# Designing a minibinder for a limonene-1,2-epoxide hydrolase domain

The target is a limonene-1,2-epoxide hydrolase domain-containing protein from Novosphingobium.

Target sequence: MTPTQTVLAFLAELEKPEGFEAGVRKFFTPTTRYLNVGMSDTTGVDETVEFVRGFEAQTGISYMIADMLAIAEDGNKVLTERIDKLYAADGTLVMAPPVMGIFETGDGKITGWRDYFDTLQATGGQAPS

Starting binder sequence: MSVIEQLMYVMVRNQIKDNPDKSEEEIVEAVYEFFRFFFKRNGYDEEEVRKLLREMAEALKSQ

Predicted starting complex, target first:
């Protein structure tokens, strides 16, 4: 599979109910680093499955349909502009953030994945220094 | 509303729905713990974040 085909096949697994864990088990390696940049950072299958289970338990989200706005391949990297439609098991759309993501691939596997999205908190965050 | 703030709201709402017997403080702590790395790395005031989560929980419970 090409890098692009690998990424699209991975995202297709996430479209299934409870597909996050199945997709991670099928496509991640023991060293794959998964970042939601500024929010979470996991390495390998077991850490990422634990994160996904916590995310699902906290949010009630079960599956995701990535609306692909742009996609480009650069060597073993795939750059994506997406709207990530996140659904509960009953088909309710819970949220749909815009995301820029970079995937790294090798041998039909996801070897790295970084998602960038708006993390600005309305309360301002840092104390003045 | 940022993605982090949307997630905070979604998590508080879901915690209330799935855990009708949890106190407001228990809900706030569960959601805060999920974001603790984000808040620590960005120097956010812990009490201000907890206040925001509490306000979300109070608003959602009063509906």
């Amino acid at each position: 599979m090409t890098p692009t085909q690998t990424v699209l096949a991975f995202l297709a697994e996430l479209e299934k109910p409870e597909g996050f864990e199945a997709g991670v088990r099928k496509f991640f390696t023991p060293t794959t680093r998964y970042l939601n940049v500024g929010m979470s950072d996991t390495t390998g299958v077991d850490e990422t499955v634990e994160f996904v289970r916590g995310f699902e338990a906290q949010t009630g989200i079960s599956y995701m349909i990535a609306d692909m706005l742009a996609i480009a391949e650069d060597g073993n990297k795939v750059l994506t502009e997406r709207i990530d439609k996140l659904y509960a098991a009953d088909g309710t759309l819970v949220m749909a953030p815009p995301v820029m993501g970079i995937f790294e691939t090798g041998d039909g596997k996801i070897t790295g994945w970084r998602d960038y999205f708006d993390t600005l908190q309305a309360t301002g965050g840092q104390a003045p220094s | 509303m940022s993605v982090i703030e949307q997630l905070m709201y979604v998590m508080v709402r879901n915690q209330i729905k799935d855990n009708p017997d949890k106190s407001e403080e228990e809900i706030v702590e569960a959601v805060y713990e999920f974001f603790r790395f984000f808040f620590k790395r960005n120097g956010y005031d812990e009490e201000e974040v907890r206040k925001l989560l509490r306000e979300m929980a109070e608003a959602l419970k009063s509906q």

Nothing here was measured: every structure and every effect on binding is a computed prediction.

## G43L

How would you characterise the impact of G43L on the bound state?

The modelled bound state is about as stable as before, so the starting binder remains the best design so far. This loop glycine has no lasting contact, whereas leucine reaches the target's G38. The pose shifts, however, and the binder's F38 trades target G38 for E50 and F51, which suggests rearrangement without net gain.

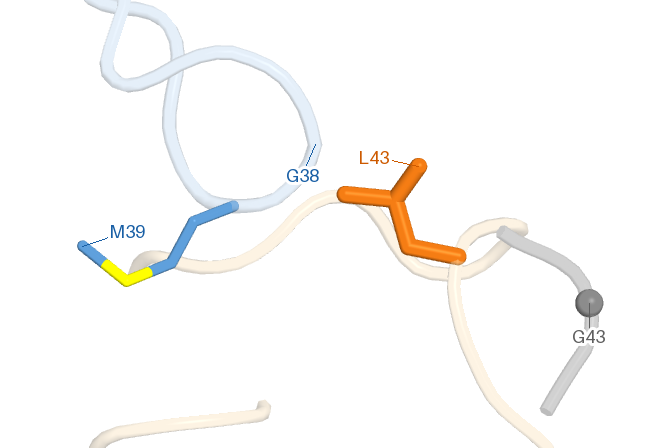
G43L near target G38 and M39, with the old binder laid onto the new pose, the old side chain gray, the new one orange and target residues blue. In every panel, a dashed line is a polar contact in that particular model; a bond that most other predictions lack is treated as absent in the text.

## V10A

Would V10A hurt how this binder sticks to the target?

Yes, it is predicted to hurt, and the mutation is dropped. In the first helix, valine rests against the target's T59 and V94, which the shorter alanine only grazes. The binder's V3 also loses its backbone hydrogen bond to target D118, so valine's bulk may help seat the start of the chain.

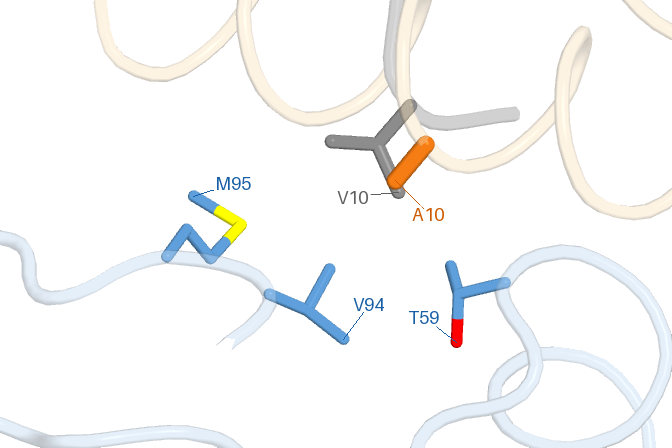
V10A with target T59, V94 and M95.

## A30S

Indicate whether A30S raises, lowers, or preserves binding to the target.

It raises predicted binding greatly, making this mutant the best design so far. Alanine, in the second helix, only brushes the target's Q58, while serine forms a hydrogen bond with it. The binder's Q15 also switches from the Q58 side chain to the backbone of target A57 and Q58. This wider reorganisation may matter more than the serine's own bond.

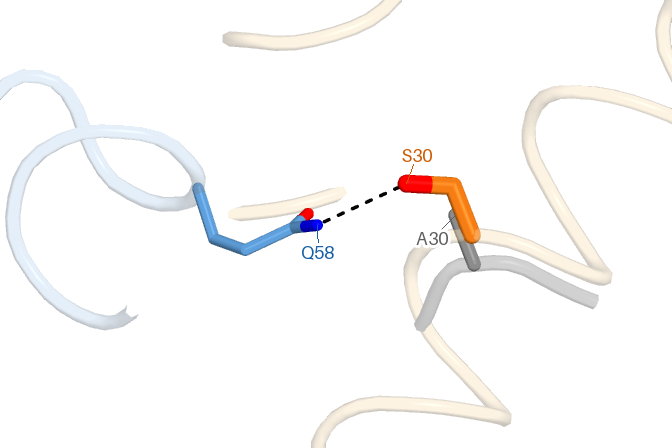
A30S beside target Q58.

## M8L and M11N

True or false: M8L with M11N strengthens binding to the target.

False; predicted binding is far weaker, and both are discarded. In the first helix, M8 has no stable contact, while M11 lies against the target's Q58 and T59. The mutant cannot be placed reliably on the target, so there are no new contacts to explain the loss, and neither mutation can be blamed alone.

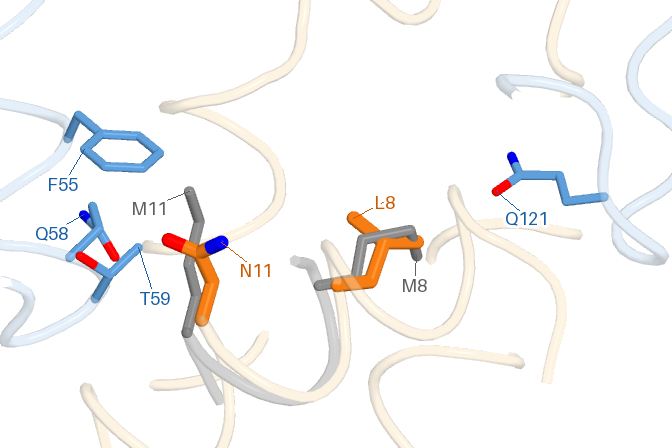
M8L and M11N laid onto the earlier design's pose, near target F55, Q58, T59 and Q121.

## E5I and M11S

How would you characterise the impact of E5I with M11S on the bound state?

The bound state is predicted to be stabilised, and both mutations join the best design so far. Position 5, in the first helix, moves from the target's Q121 to A122. The small serine at 11 keeps target Q58 but gives up T59. The binder's N42 and Y44 gain hydrogen bonds to the backbone of target G38 and Q121, respectively. These may outweigh the losses, which include the binder's S30 bond to Q58, but the credit belongs to the pair.

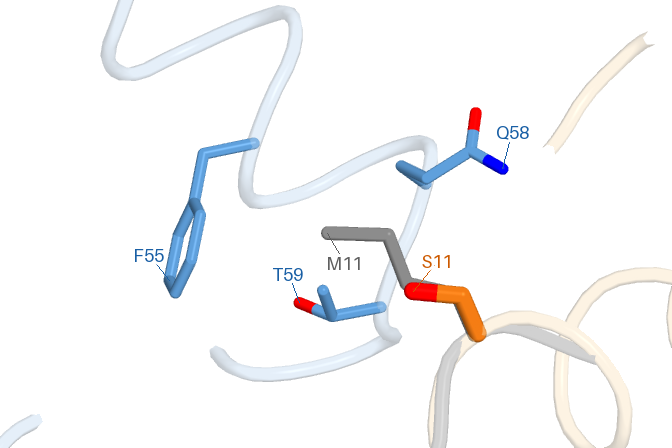
M11S with target F55, Q58 and T59.

## N42Q

Would N42Q hurt how this binder sticks to the target?

No, likely no real effect is predicted, and N42 stays. This second-helix asparagine bonds to the backbone of the target's G38, whereas the longer glutamine only skims that residue. The bond therefore seems dispensable by itself.

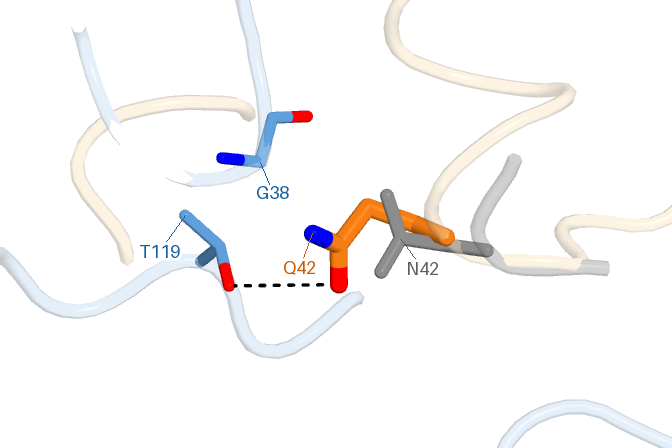
N42Q near target G38 and T119.

## S2N and V3L

Indicate whether S2N with V3L raises, lowers, or preserves binding to the target.

The pair preserves predicted binding and is not carried forward. Asparagine loses the hydrogen bond that the binder's S2 makes to the backbone of target L120. Leucine, at the start of the first helix, loses V3's backbone bond to target D118, but keeps P97 and F117 and adds M39. Extra hydrophobic contact may offset the missing bonds.

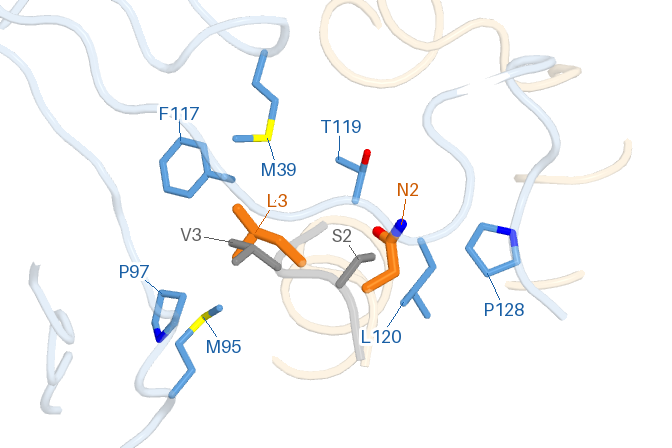
S2N and V3L with target M39, P97, F117, T119 and L120.

## S11D and R13Q

True or false: S11D with R13Q strengthens binding to the target.

False; binding is predicted to weaken, so neither is kept. Both sit in the first helix. Aspartate touches the target's Q58 as serine does, and glutamine loses arginine's faint contact with target V94. The binder's Y44 also loses its bond to the backbone of target Q121. A negative charge at the interface may be costly, though the two mutations cannot be separated.

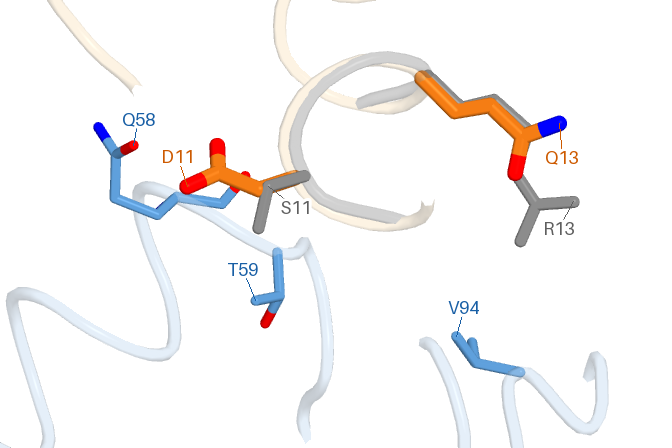
S11D and R13Q with target Q58, T59 and V94.

## I4L

How would you characterise the impact of I4L on the bound state?

The computed stability is essentially unaltered, and I4 stays. Early in the first helix, isoleucine nestles against the target's M39 and T119, while leucine only brushes D118 and T119. A new hydrogen bond from the binder's N42 to target T119 may compensate.

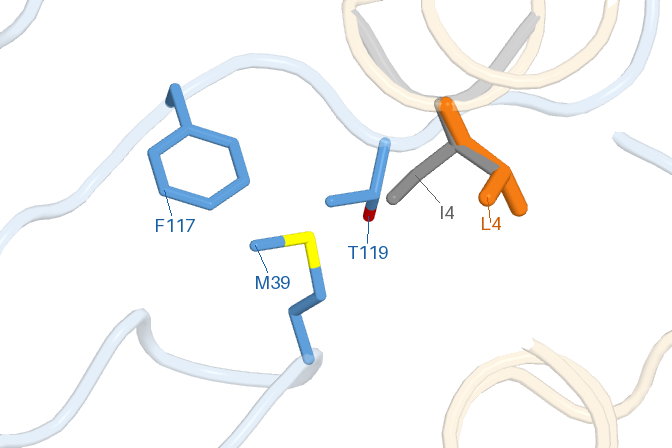
I4L among target M39, F117 and T119.

## M1Y and F34M

Would M1Y with F34M hurt how this binder sticks to the target?

Yes, it is predicted to hurt badly, and both are dropped. Unlike the binder's terminal methionine, tyrosine engages the target, touching A127 and P128 and bonding to the A127 backbone. In the second helix, F34 covers target G54, F55 and Q58, but methionine retains only Q58. The binder's F38 and N42 also lose hold of target G38. Removing the broad aromatic ring is a plausible cause, although F34M is not tested alone.

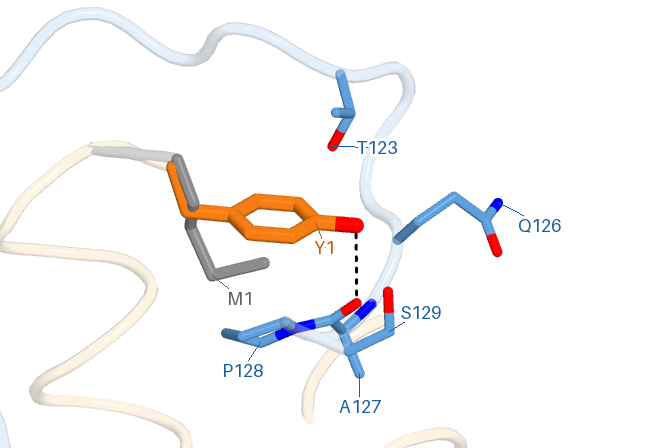
M1Y near target T123, Q126, A127 and P128.

## F38M

Indicate whether F38M raises, lowers, or preserves binding to the target.

It raises predicted binding, and this mutant becomes the best design so far. The binder's F38, in the second helix, touches target G38, M39 and T119, while methionine keeps only M39. Yet the binder's S30 regains hydrogen bonding to target Q58, and its F35 meets target F55. A slimmer, more flexible side chain may let the whole helix settle better.

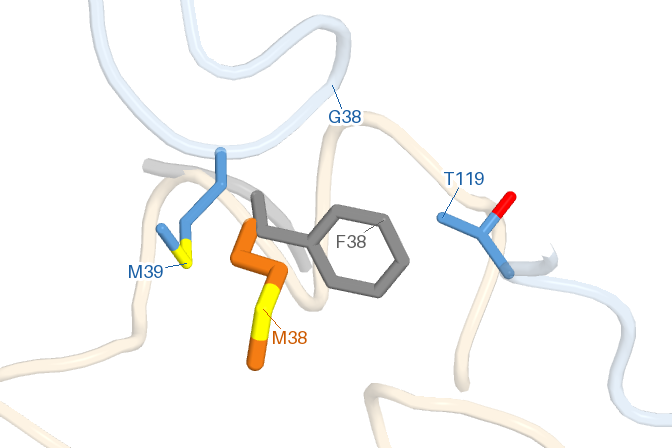
F38M with target G38, M39 and T119.

## V10D

True or false: V10D strengthens binding to the target.

False; predicted binding gets weaker, and V10 stays. Both side chains touch the target's V94, so the contacts alone do not explain it. Aspartate probably pays for holding a charge against a hydrophobic neighbour. Together with V10A, this suggests that the position needs nonpolar bulk.

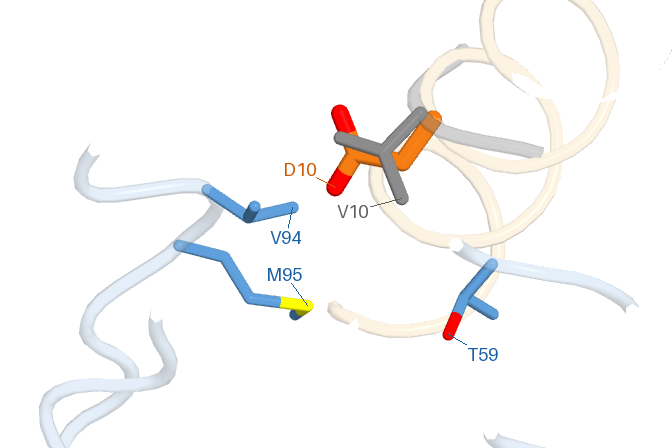
V10D with target T59, V94 and M95.

## N14H

How would you characterise the impact of N14H on the bound state?

The modelled bound state is about equally stable, so N14 is retained. From the first helix, asparagine bonds to the backbone of target A57 and Q58 and touches T59 and G60. Histidine keeps all but the Q58 bond, apparently enough to fill the same role.

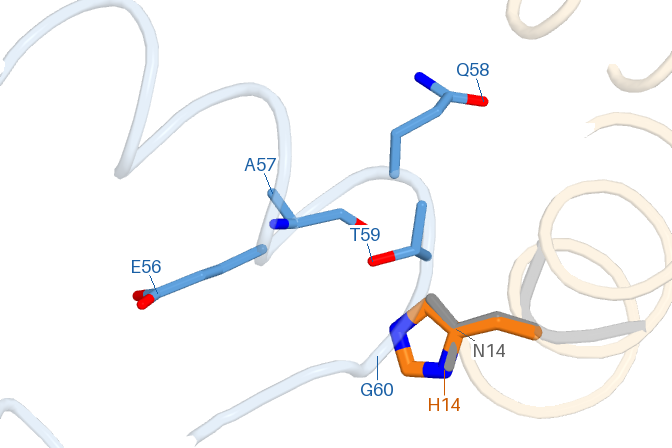
N14H with target A57, Q58, T59 and G60.

## S30G

Would S30G hurt how this binder sticks to the target?

No, little change is predicted, and S30 stays. Serine bonds to the target's Q58 through both backbone and side chain, while glycine makes only glancing contact. These bonds thus seem unnecessary in this design, which cautions against crediting the A30S gain to the hydroxyl alone.

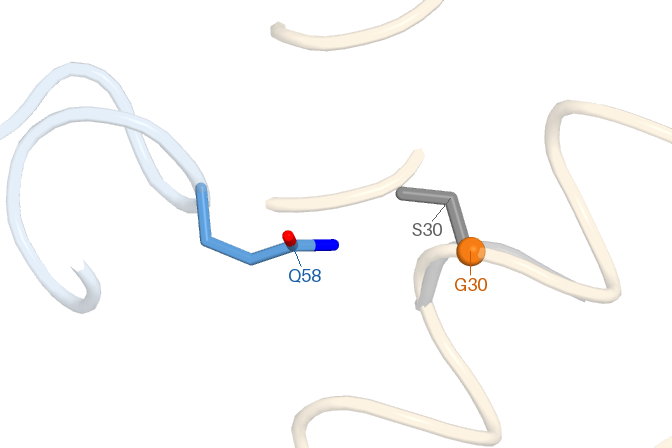
S30G beside target Q58.

## I5V

Indicate whether I5V raises, lowers, or preserves binding to the target.

It preserves predicted binding and is not adopted. In the best design so far, I5 no longer has a lasting target contact, and valine makes none either, so shortening the side chain probably removes nothing useful.

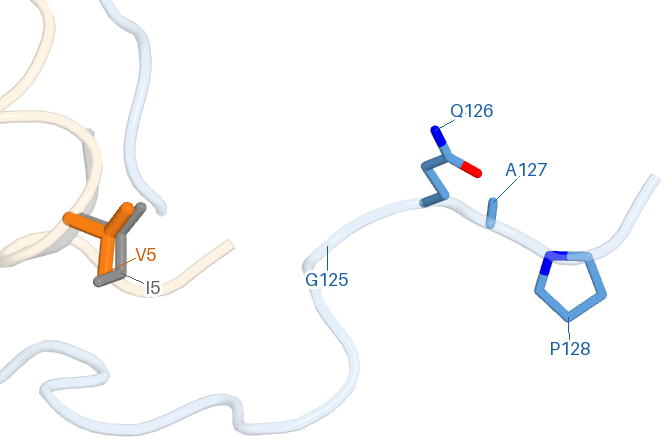
I5V near target G125, Q126, A127 and P128.

## F37M

True or false: F37M strengthens binding to the target.

False; predicted binding is essentially unchanged, and F37 stays. Neither side chain at this second-helix position consistently reaches the target. The binder's R41 loses contact with target G38, at no apparent cost.

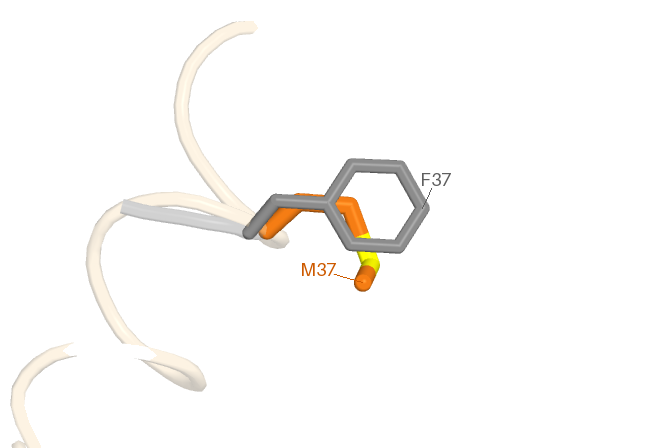
F37M, with no target residue close enough to be drawn.

## The final design

The best design overall carries E5I, M11S, A30S and F38M. It is predicted to bind far better than the starting binder, with a confidently modelled interface.

Final sequence: MSVIIQLMYVSVRNQIKDNPDKSEEEIVESVYEFFRFMFKRNGYDEEEVRKLLREMAEALKSQ

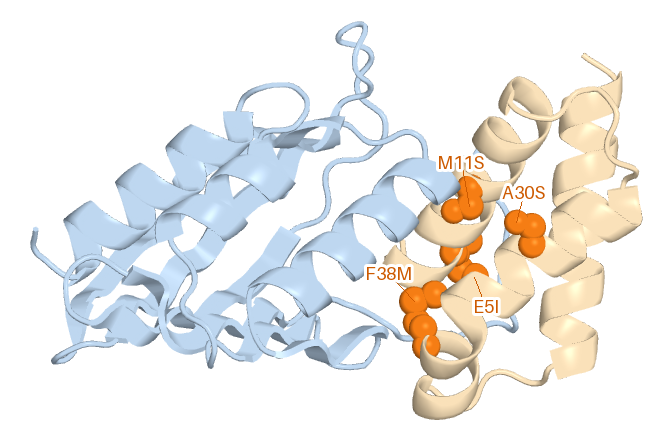
The final complex, with the target pale blue, the binder pale orange and side chains that differ from the start as orange spheres.

## What this target wants from a binder

The predictions favor a nonpolar core. The binder's L7, F34 and F35 gather around target F55, its V3 meets target P97 and F117, and its V10 rests on target V94. Position 10 does best with valine's hydrophobic bulk, and 34 is safest left aromatic. At binder position 38, facing target M39, methionine is favored over phenylalanine.

Around that core, the predictions favor neutral polar groups. The binder's N14 and Q15 bond to the backbone of target A57 and Q58, and its S2, N42 and Y44 bond around target T119 and L120. Small residues suit the positions beside target Q58: serine or glycine at 30, and serine at 11, which is supported only alongside E5I. Several individual hydrogen bonds can be lost with little predicted cost.

The modelling argues against alanine or aspartate at binder position 10, and against the pairs M8L with M11N, S11D with R13Q, and M1Y with F34M. Adding peripheral contacts, as at positions 1 and 43, brings no predicted gain in these mutants.